# Mutating an antibody against an Oceanobacillus Ltp-like protein

The target is the putative host cell surface-exposed lipoprotein Ltp-like HTH region domain-containing protein from Oceanobacillus.

Target sequence, possibly a single domain: MSVSQENAIRQAESYLDFSAFSKSGLIEQLEYEGFSKEDATFAVENIEVDWRAQAVLHAESYLDFSGFSRSGLIDQLLYEGHSEADANYAAEQVGL

Starting antibody Fv, with heavy and light chains each numbered sequentially: VH: EVQLVESGGALVQPGRSLRLSCAASGFTIGNSDMHWVRQAPGKGLEWVSGIMAFDGFIGYADSVKGRFTISRDNAKNSLYLQVNSLRAEDTALYYCVKDERITLGSSYTVLLFSYWGQGTLVTVSS VL: DIVMTQFPLSLPVTPGEPASISCRSSQSLVRVSGANLLDWYLQKPGQSPQLLIYLASNRYSGVPDRFSGSGSGTDFTLKISRVEAEDVGVYYCMQYYSGRTFGQGTRLEIK

Folding the sequences together gives this model.
């Protein structure tokens, strides 16, 4: 594992300490930070993350700011890159 | 050490505008959900607006929609609330609030209003 | 919208005695996980609010163990086992099941 790959992993773990992400959203956040797509993808694929649980946390974050219909919340989570299955699961878990 | 310092509150006439500021230190403002909460004199607390970490999703209370605009400037590590068309009922102490993520056990994560500034006072008076 | 109702609104207490504050929500605050999305805050005179209890029953860091929270669903209680002079202030419950809504506050005073 290269130094660049190790740094990308540490940054990914740090981002997850601050907020919820979809898999593709975390890769994009790492690219925004300046990591190559290859290193960002490697990092996100080499950390242990429950992406379904991330969708639930993300849904709860949105509910802090606004009420949502079930379909509206699912659409927002899909826009953020969560899978349809995870977005539906998250909507159910937050009572929508 | 997390610190939040609000400024920009003033005594103004109805219909005027103000820009409230919150200077943050001890953390990167773009990595946290940030909120404004207000308290009218002798009254309770009311959530006003918030901006989500990273993607910047924005919420407003119904009482301020269309009149207030929340924003942040990551380069200055600051949160703003543009308060337009001020009314007497907007008279309040305005707090800047940072959330904190808390994980309980293996699966429960919540976002708590753990850090509050000292507030900046807006008085709207004829 | 979720309405939060606190009682009593005013609570005079003799130092050293217990105190109990109630909070009721217009709908259940329980997620499928079983978590109750209800927090308690104290605002001391001239100060900003400070978090006391989160998820109905968990003490926030640095909060004395004389403070405890209980309840589930729509009915929640904050208890102070022995009131001290520094506990004077206004206590707020807040729901965050959908949006964030505070109760109207309970003013605790030493009599």
């Amino acid at each position: 594992m290269s130094v660049s790959q190790e740094n990308a992993i540490r940054q990914a773990e740090s981002y997850l300490d601050f907020s919820a992400f979809s898999k593709s959203g975390l890769i994009e956040q790492l690219e925004y930070e300046g990591f190559s797509k290859e290193d960002a993808t490697f990092a996100v694929e080499n950390i242990e993350v429950d992406w379904r649980a991330q969708a639930v946390l993300h849904a709860e974050s949105y509910l802090d700011f606004s009420g949502f219909s079930r379909s509206g919340l699912i659409d927002q989570l899909l826009y953020e890159g969560h899978s349809e299955a995870d977005a539906n699961y998250a909507a159910e878990q937050v009572g929508l | 050490e997390v610190q939040l310092v609000e400024s920009g509150g003033a005594l103004v006439q109805p219909g005027r505008s103000l820009r409230l500021s919150c200077a943050a230190s001890g953390f990167t403002i773009g990595n946290s959900d940030m909120h404004w909460v207000r308290q009218a004199p002798g009254k309770g607390l009311e959530w006003v607006s918030g901006i989500m970490a990273f993607d910047g999703f924005i919420g407003y209370a119904d009482s301020v929609k269309g009149r207030f605009t929340i924003s942040r400037d990551n380069a200055k590590n600051s949160l703003y609330l543009q308060v337009n068309s001020l009314r007497a009922e907007d008279t309040a102490l305005y707090y800047c609030v940072k959330d904190e993520r808390i994980t309980l056990g293996s699966s429960y994560t919540v976002l708590l209003f753990s850090y509050w500034g000292q507030g900046t006072l807006v008085t709207v008076s004829s | 919208d979720i309405v939060m109702t606190q009682f009593p609104l005013s609570l005079p207490v003799t130092p050293g005695e217990p105190a109990s504050i109630s909070c009721r929500s217009s709908q259940s605050l329980v997620r499928v996980s079983g978590a109750n999305l209800l927090d308690w805050y104290l605002q001391k005179p001239g100060q900003s609010p400070q978090l006391l209890i989160y998820l109905a029953s968990n003490r926030y860091s640095g909060v004395p163990d004389r403070f405890s929270g209980s309840g589930s669903g729509t009915d929640f209680t904050l208890k102070i086992s022995r009131v001290e002079a520094e506990d004077v202030g206004v206590y707020y419950c807040m729901q965050y099941y959908s949006g964030r809504t505070f109760g109207q506050g309970t003013r605790l005073e030493i009599k």

All structures and outcomes here are computed predictions, untested by experiment.

## Light Arg31 to Leu

Light Arg31, in CDR-L1, forms a salt bridge with target Glu60, rests against target Val94 and hydrogen-bonds to its backbone. Leucine is predicted to be strongly deleterious, so the starting design remains the incumbent. The mutant cannot be placed reliably on the target, plausibly because leucine offers neither polar interaction.

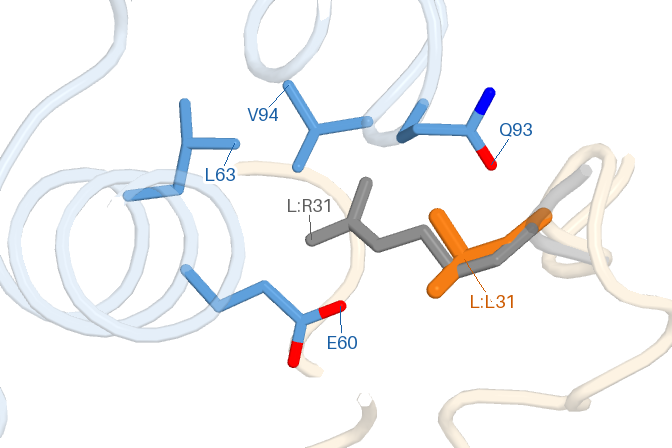
Light Arg31 to Leu overlaid on the earlier pose, with the old side chain gray, the new one orange, and target Glu60, Leu63, Gln93 and Val94 blue. In every panel, a dashed line is a polar contact in that particular model; the description keeps to bonds found in a majority of the models.

## Heavy Ala53 to Gln and light Val32 to Gln

Heavy Ala53 (CDR-H2) grazes target Ser19, while light Val32 (CDR-L1) leans on target Gln93. The double mutant underperforms in silico.

The pose shifts: heavy Gln53 finds no stable partner, and light Gln32 only skims target Val56 and Glu60. CDR-H3 gains contacts, but heavy Asn31 loses target Phe18 and heavy Met52 loses target Ser61. Neither mutation can be blamed alone.

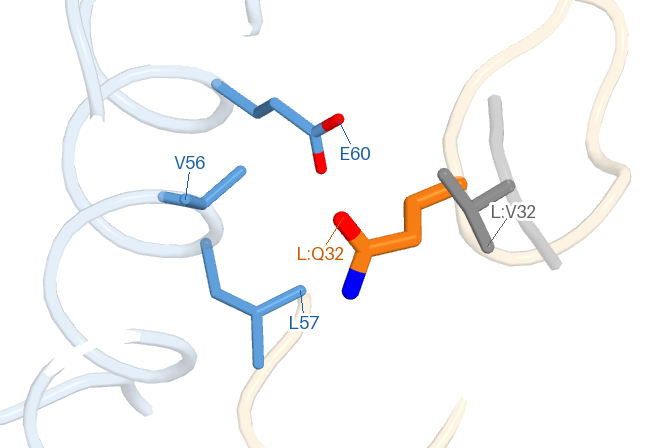
Light Val32 to Gln near target Val56, Leu57 and Glu60, with the old binder overlaid on the new pose.

## Light Val32 to Leu

Here light Val32, the neighbor of target Gln93, grows but stays hydrophobic. The mutation is predicted to be neutral and is not kept. Leucine reaches target Glu92 as well as Gln93, but a greasy side chain probably gains little from these polar partners.

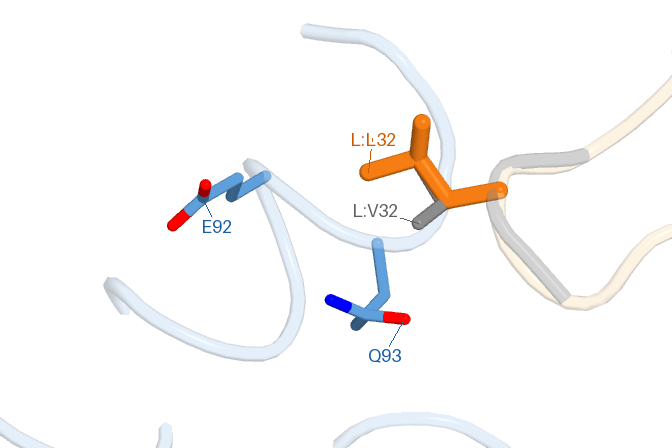
Light Val32 to Leu beside target Glu92 and Gln93.

## Light Arg31 to Lys

Lysine preserves the positive charge of light Arg31, which engages target Glu60 and Val94. This mutant underperforms by a wide margin in silico.

Lysine merely brushes target Leu63 and Asp64, and light Arg100 loses its salt bridge to that aspartate. Charge alone seems insufficient: arginine's longer reach and multiple hydrogen-bond donors may let it hold a carboxylate and a backbone carbonyl at once.

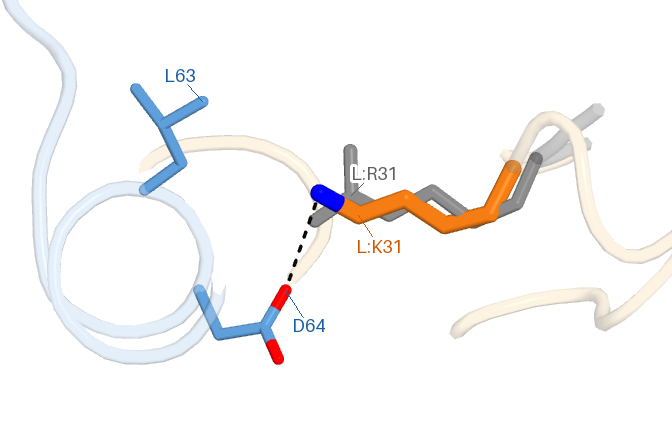
Light Arg31 to Lys near target Leu63 and Asp64, with the old binder overlaid on the new pose.

## Heavy Asn31 to Phe

Heavy Asn31, in CDR-H1, lies against target Phe18. Phenylalanine is predicted to be beneficial, and this mutant becomes the incumbent. The new ring meets both Tyr15 and Phe18 of the target, an aromatic patch that likely suits it better than a small polar amide.

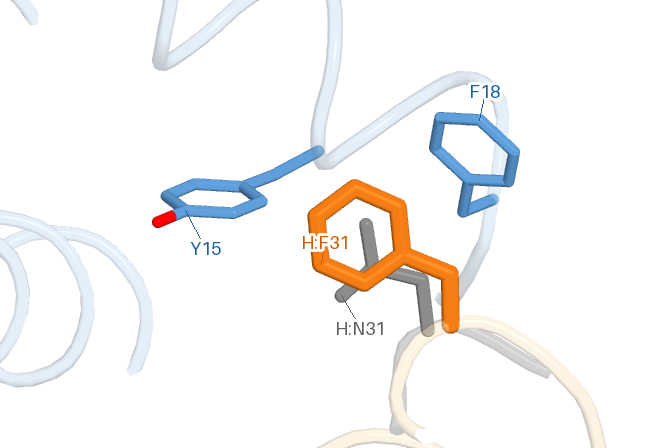
Heavy Asn31 to Phe with target Tyr15 and Phe18.

## Heavy Ser106 to Pro

Heavy Ser106, in CDR-H3, has no consistent contact with the target. The proline mutant outperforms the incumbent in silico and replaces it.

Proline only grazes target Ala53 and Leu57, but neighboring heavy Ser107 now settles against target Ala53 and Val56. Light Tyr97 loses a hydrogen bond to the target Val94 backbone. Proline restricts backbone motion, so it may steady a useful loop shape.

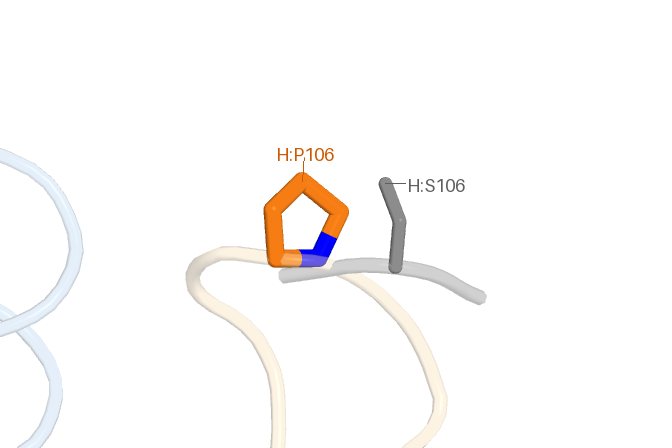
Heavy Ser106 to Pro, with no target residue close enough to be drawn.

## Heavy Phe31 to Leu and heavy Arg101 to Leu

Heavy Phe31 touches target Tyr15 and Phe18, and heavy Arg101 (CDR-H3) lies along target Phe18 and Ser19. Together, the mutations are predicted to be deleterious.

Heavy Leu31 keeps both aromatic partners, whereas heavy Leu101 makes only glancing contacts, and heavy Ser107 leaves target Val56. Looser packing around target Phe18 may explain the result, though the two mutations are not separated.

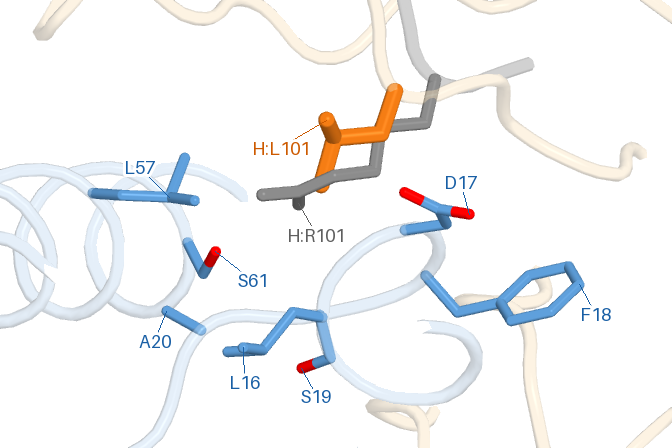
Heavy Arg101 to Leu among target residues including Asp17, Phe18, Ser19 and Leu57.

## Heavy Thr109 to Ala

In the incumbent, heavy Thr109 of CDR-H3 just reaches target Leu57. Alanine is predicted to be beneficial and is carried forward.

Its own contact is equally faint. Elsewhere, heavy Asp99 no longer sits near target Asp64, and heavy Ser107 loses target Val56. Reduced charge repulsion might contribute, but the contacts give no clear explanation.

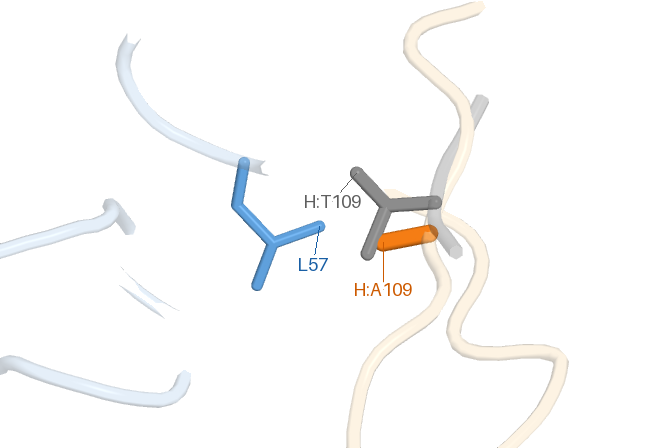
Heavy Thr109 to Ala beside target Leu57.

## Heavy Leu111 to Tyr and light Tyr96 to His

Heavy Leu111 (CDR-H3) rests on target Ser61, and light Tyr96 (CDR-L3) skims target Asp64. The pair is predicted to be neutral, leaving the incumbent in place.

Heavy Tyr111 retains the serine contact, light His96 hydrogen-bonds to target Asp64, and heavy Arg101 bonds to the target backbone at Leu16 and Asp17. These bonds may only repay the cost of stripping water from polar groups.

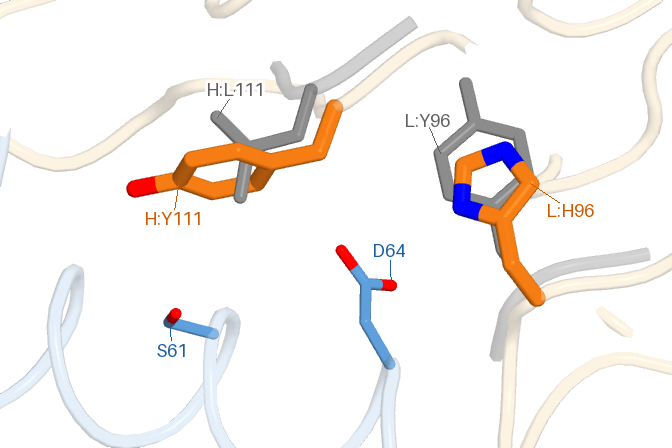
Heavy Leu111 to Tyr and light Tyr96 to His with target Ser61 and Asp64.

## Heavy Leu111 to Asn and heavy Phe113 to Leu

Heavy Leu111 again starts against target Ser61, while heavy Phe113, also in CDR-H3, has no lasting target contact. This mutant outperforms in silico, and both mutations join the incumbent.

Heavy Asn111 hydrogen-bonds to target Asp64, heavy Leu113 still lacks a target partner, and heavy Phe57 gains target Ser66. A small amide plausibly suits this acidic spot, but an indirect effect of the leucine could matter too.

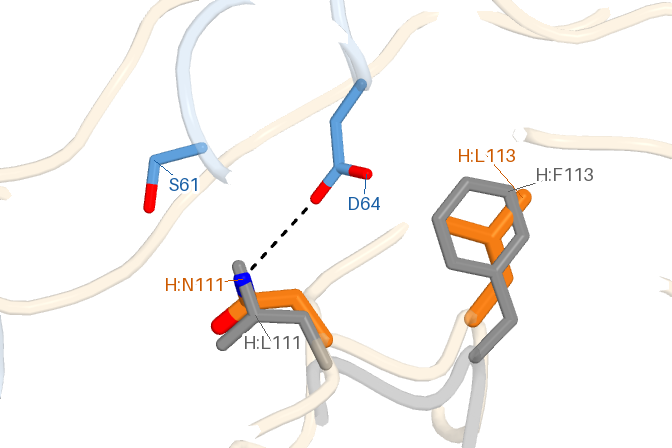
Heavy Leu111 to Asn and heavy Phe113 to Leu with target Ser61 and Asp64.

## Heavy Phe57 to Tyr

Heavy Phe57, in CDR-H2, nestles among target Tyr62, Phe65, Ser66, Phe68 and Gln76. Tyrosine roughly matches the incumbent in silico and is not adopted. It hydrogen-bonds to target Ser66 and keeps the other partners, suggesting that the shared aromatic ring does most of the work.

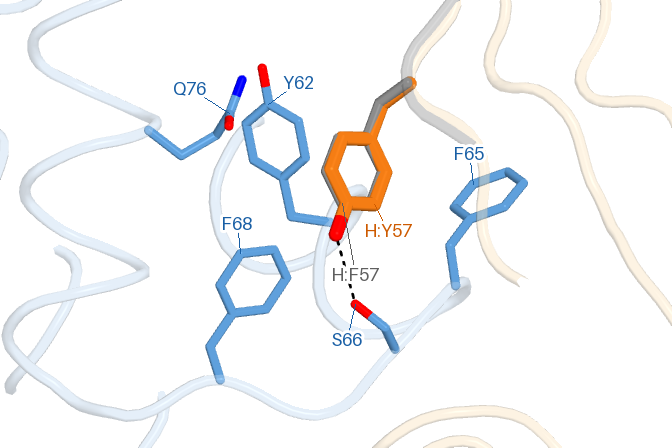
Heavy Phe57 to Tyr among target Tyr62, Phe65, Ser66, Phe68 and Gln76.

## Heavy Phe54 to Tyr

Heavy Phe54, also in CDR-H2, is surrounded by target Tyr15, Phe18, Ser19, Phe21 and Gln29. Adding a hydroxyl is predicted to be deleterious.

The ring loses target Gln29, and heavy Phe31 comes away from target Tyr15 and Phe18. This site seems too snug to accept the polar addition without disturbing nearby packing.

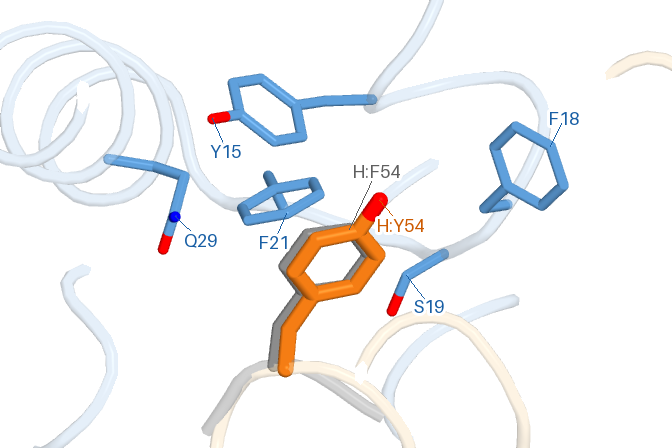
Heavy Phe54 to Tyr among target Tyr15, Phe18, Ser19, Phe21 and Gln29.

## Heavy Tyr108 to Asn

Heavy Tyr108, in CDR-H3, makes marginal contact with target Leu57. Asparagine is predicted to be neutral, so the incumbent stands. It touches the same residue just as lightly, implying that the large ring contributes little to the interface.

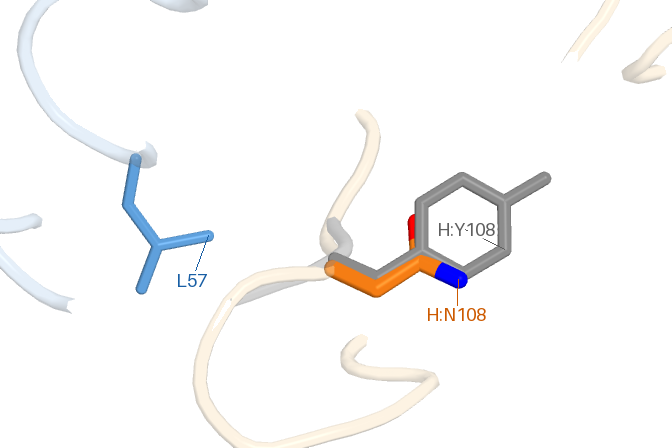
Heavy Tyr108 to Asn beside target Leu57.

## Heavy Ile51 to Ser and heavy Ala53 to Arg

In CDR-H2, heavy Ile51 brushes target Phe65 and heavy Ala53 brushes target Ser19. The mutant underperforms severely in silico.

Heavy Ser51 keeps the faint contact, while heavy Arg53 presses on target Ser19 and hydrogen-bonds to the target Phe18 backbone. However, heavy Phe31 loses target Tyr15, and heavy Asp55 loses its hydrogen bond to target Tyr62. Removing isoleucine's bulk, adding arginine's, or both may distort the loop.

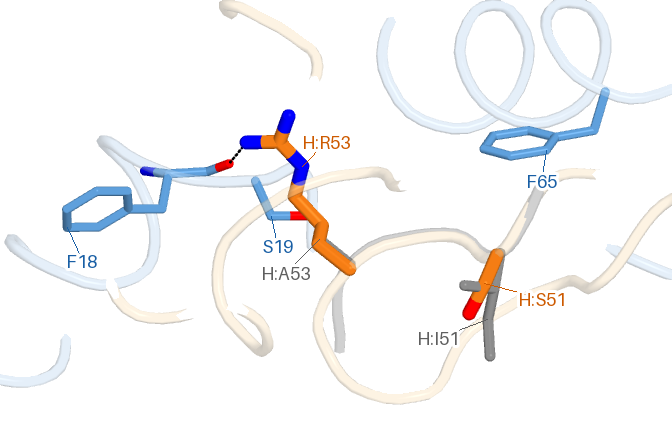
Heavy Ile51 to Ser and heavy Ala53 to Arg with target Phe18, Ser19 and Phe65.

## Heavy Ile51 to Trp and heavy Phe54 to Glu

Heavy Ile51 sits at the fringe of target Phe65, and heavy Phe54 occupies the site lined by target Tyr15, Phe18 and Phe21. The combination is predicted to be strongly deleterious.

Tryptophan adds no contact. Heavy Glu54 hydrogen-bonds to target Ser61 and the target Ala20 backbone but abandons the aromatic residues. Heavy Phe31 also loses target Phe18, and heavy Phe57 loses target Gln76. Lost aromatic packing is a likely cause, although tryptophan's size may contribute.

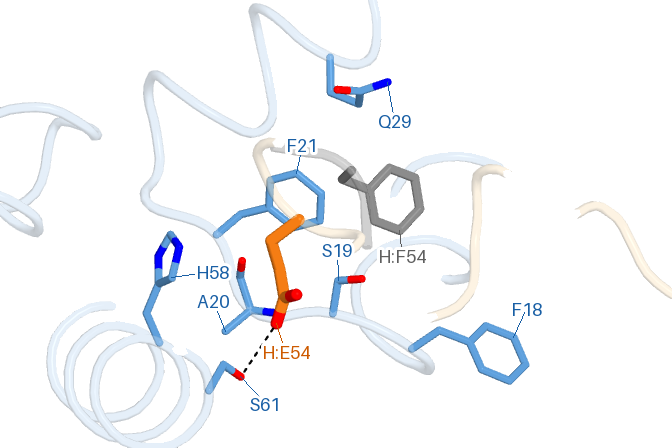
Heavy Phe54 to Glu among target residues including Phe18, Ser19, Ala20, Phe21 and Ser61.

## Light Leu37 to Arg

Light Leu37, in CDR-L1, lies just within reach of target Glu60. Arginine is predicted to be neutral and is not retained. It forms salt bridges with target Glu60 and Asp64, but the cost of desolvating and immobilizing a long charged side chain may cancel the gain.

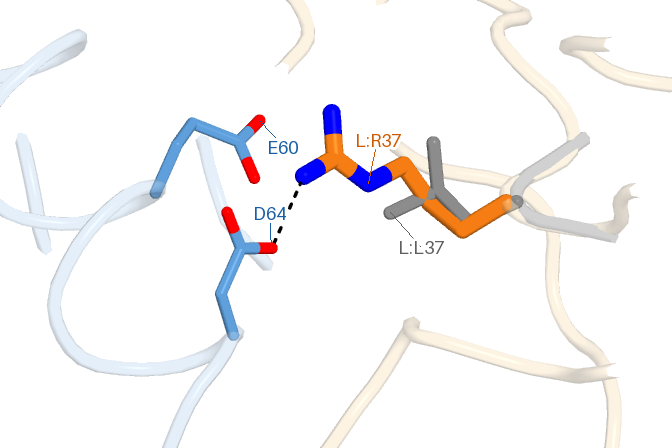
Light Leu37 to Arg with target Glu60 and Asp64.

## The resulting design

The best design carries five mutations, all in the heavy chain: Asn31 to Phe, Ser106 to Pro, Thr109 to Ala, Leu111 to Asn and Phe113 to Leu. It far outperforms the starting antibody in silico, and its interface is confidently predicted.

Its sequence is: VH: EVQLVESGGALVQPGRSLRLSCAASGFTIGFSDMHWVRQAPGKGLEWVSGIMAFDGFIGYADSVKGRFTISRDNAKNSLYLQVNSLRAEDTALYYCVKDERITLGPSYAVNLLSYWGQGTLVTVSS VL: DIVMTQFPLSLPVTPGEPASISCRSSQSLVRVSGANLLDWYLQKPGQSPQLLIYLASNRYSGVPDRFSGSGSGTDFTLKISRVEAEDVGVYYCMQYYSGRTFGQGTRLEIK

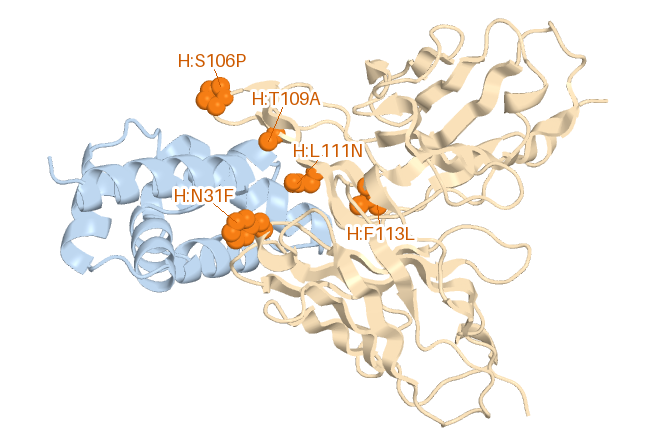
The whole final complex, with the target pale blue, the binder pale orange and the mutated side chains as orange spheres.

## What this target wants from a binder

The predictions favor aromatic side chains against the target's aromatic patches. Heavy Phe31 and Phe54 cover the region around target Tyr15 and Phe18. Heavy Phe57, supported by heavy Met52, His35 and Trp47, covers the region around target Phe65. Tyrosine is tolerated at heavy 57, but heavy 54 prefers phenylalanine.

On the acidic side, they favor arginine specifically at light 31, joining target Glu60 to the target Val94 backbone. Target Asp64 is met by light Arg100 and heavy Asn111, the latter favored as a pair with heavy Leu113. In CDR-H3, proline at heavy 106 and alanine at heavy 109 help despite minimal direct contact.

The predictions argue against replacing light Arg31, adding polarity at heavy 54, or remodeling heavy 51 and 53, although those two were changed only in double mutants. Extra hydrogen bonds and salt bridges often bring no predicted gain, so preserving the aromatic packing and the light Arg31 contacts comes first.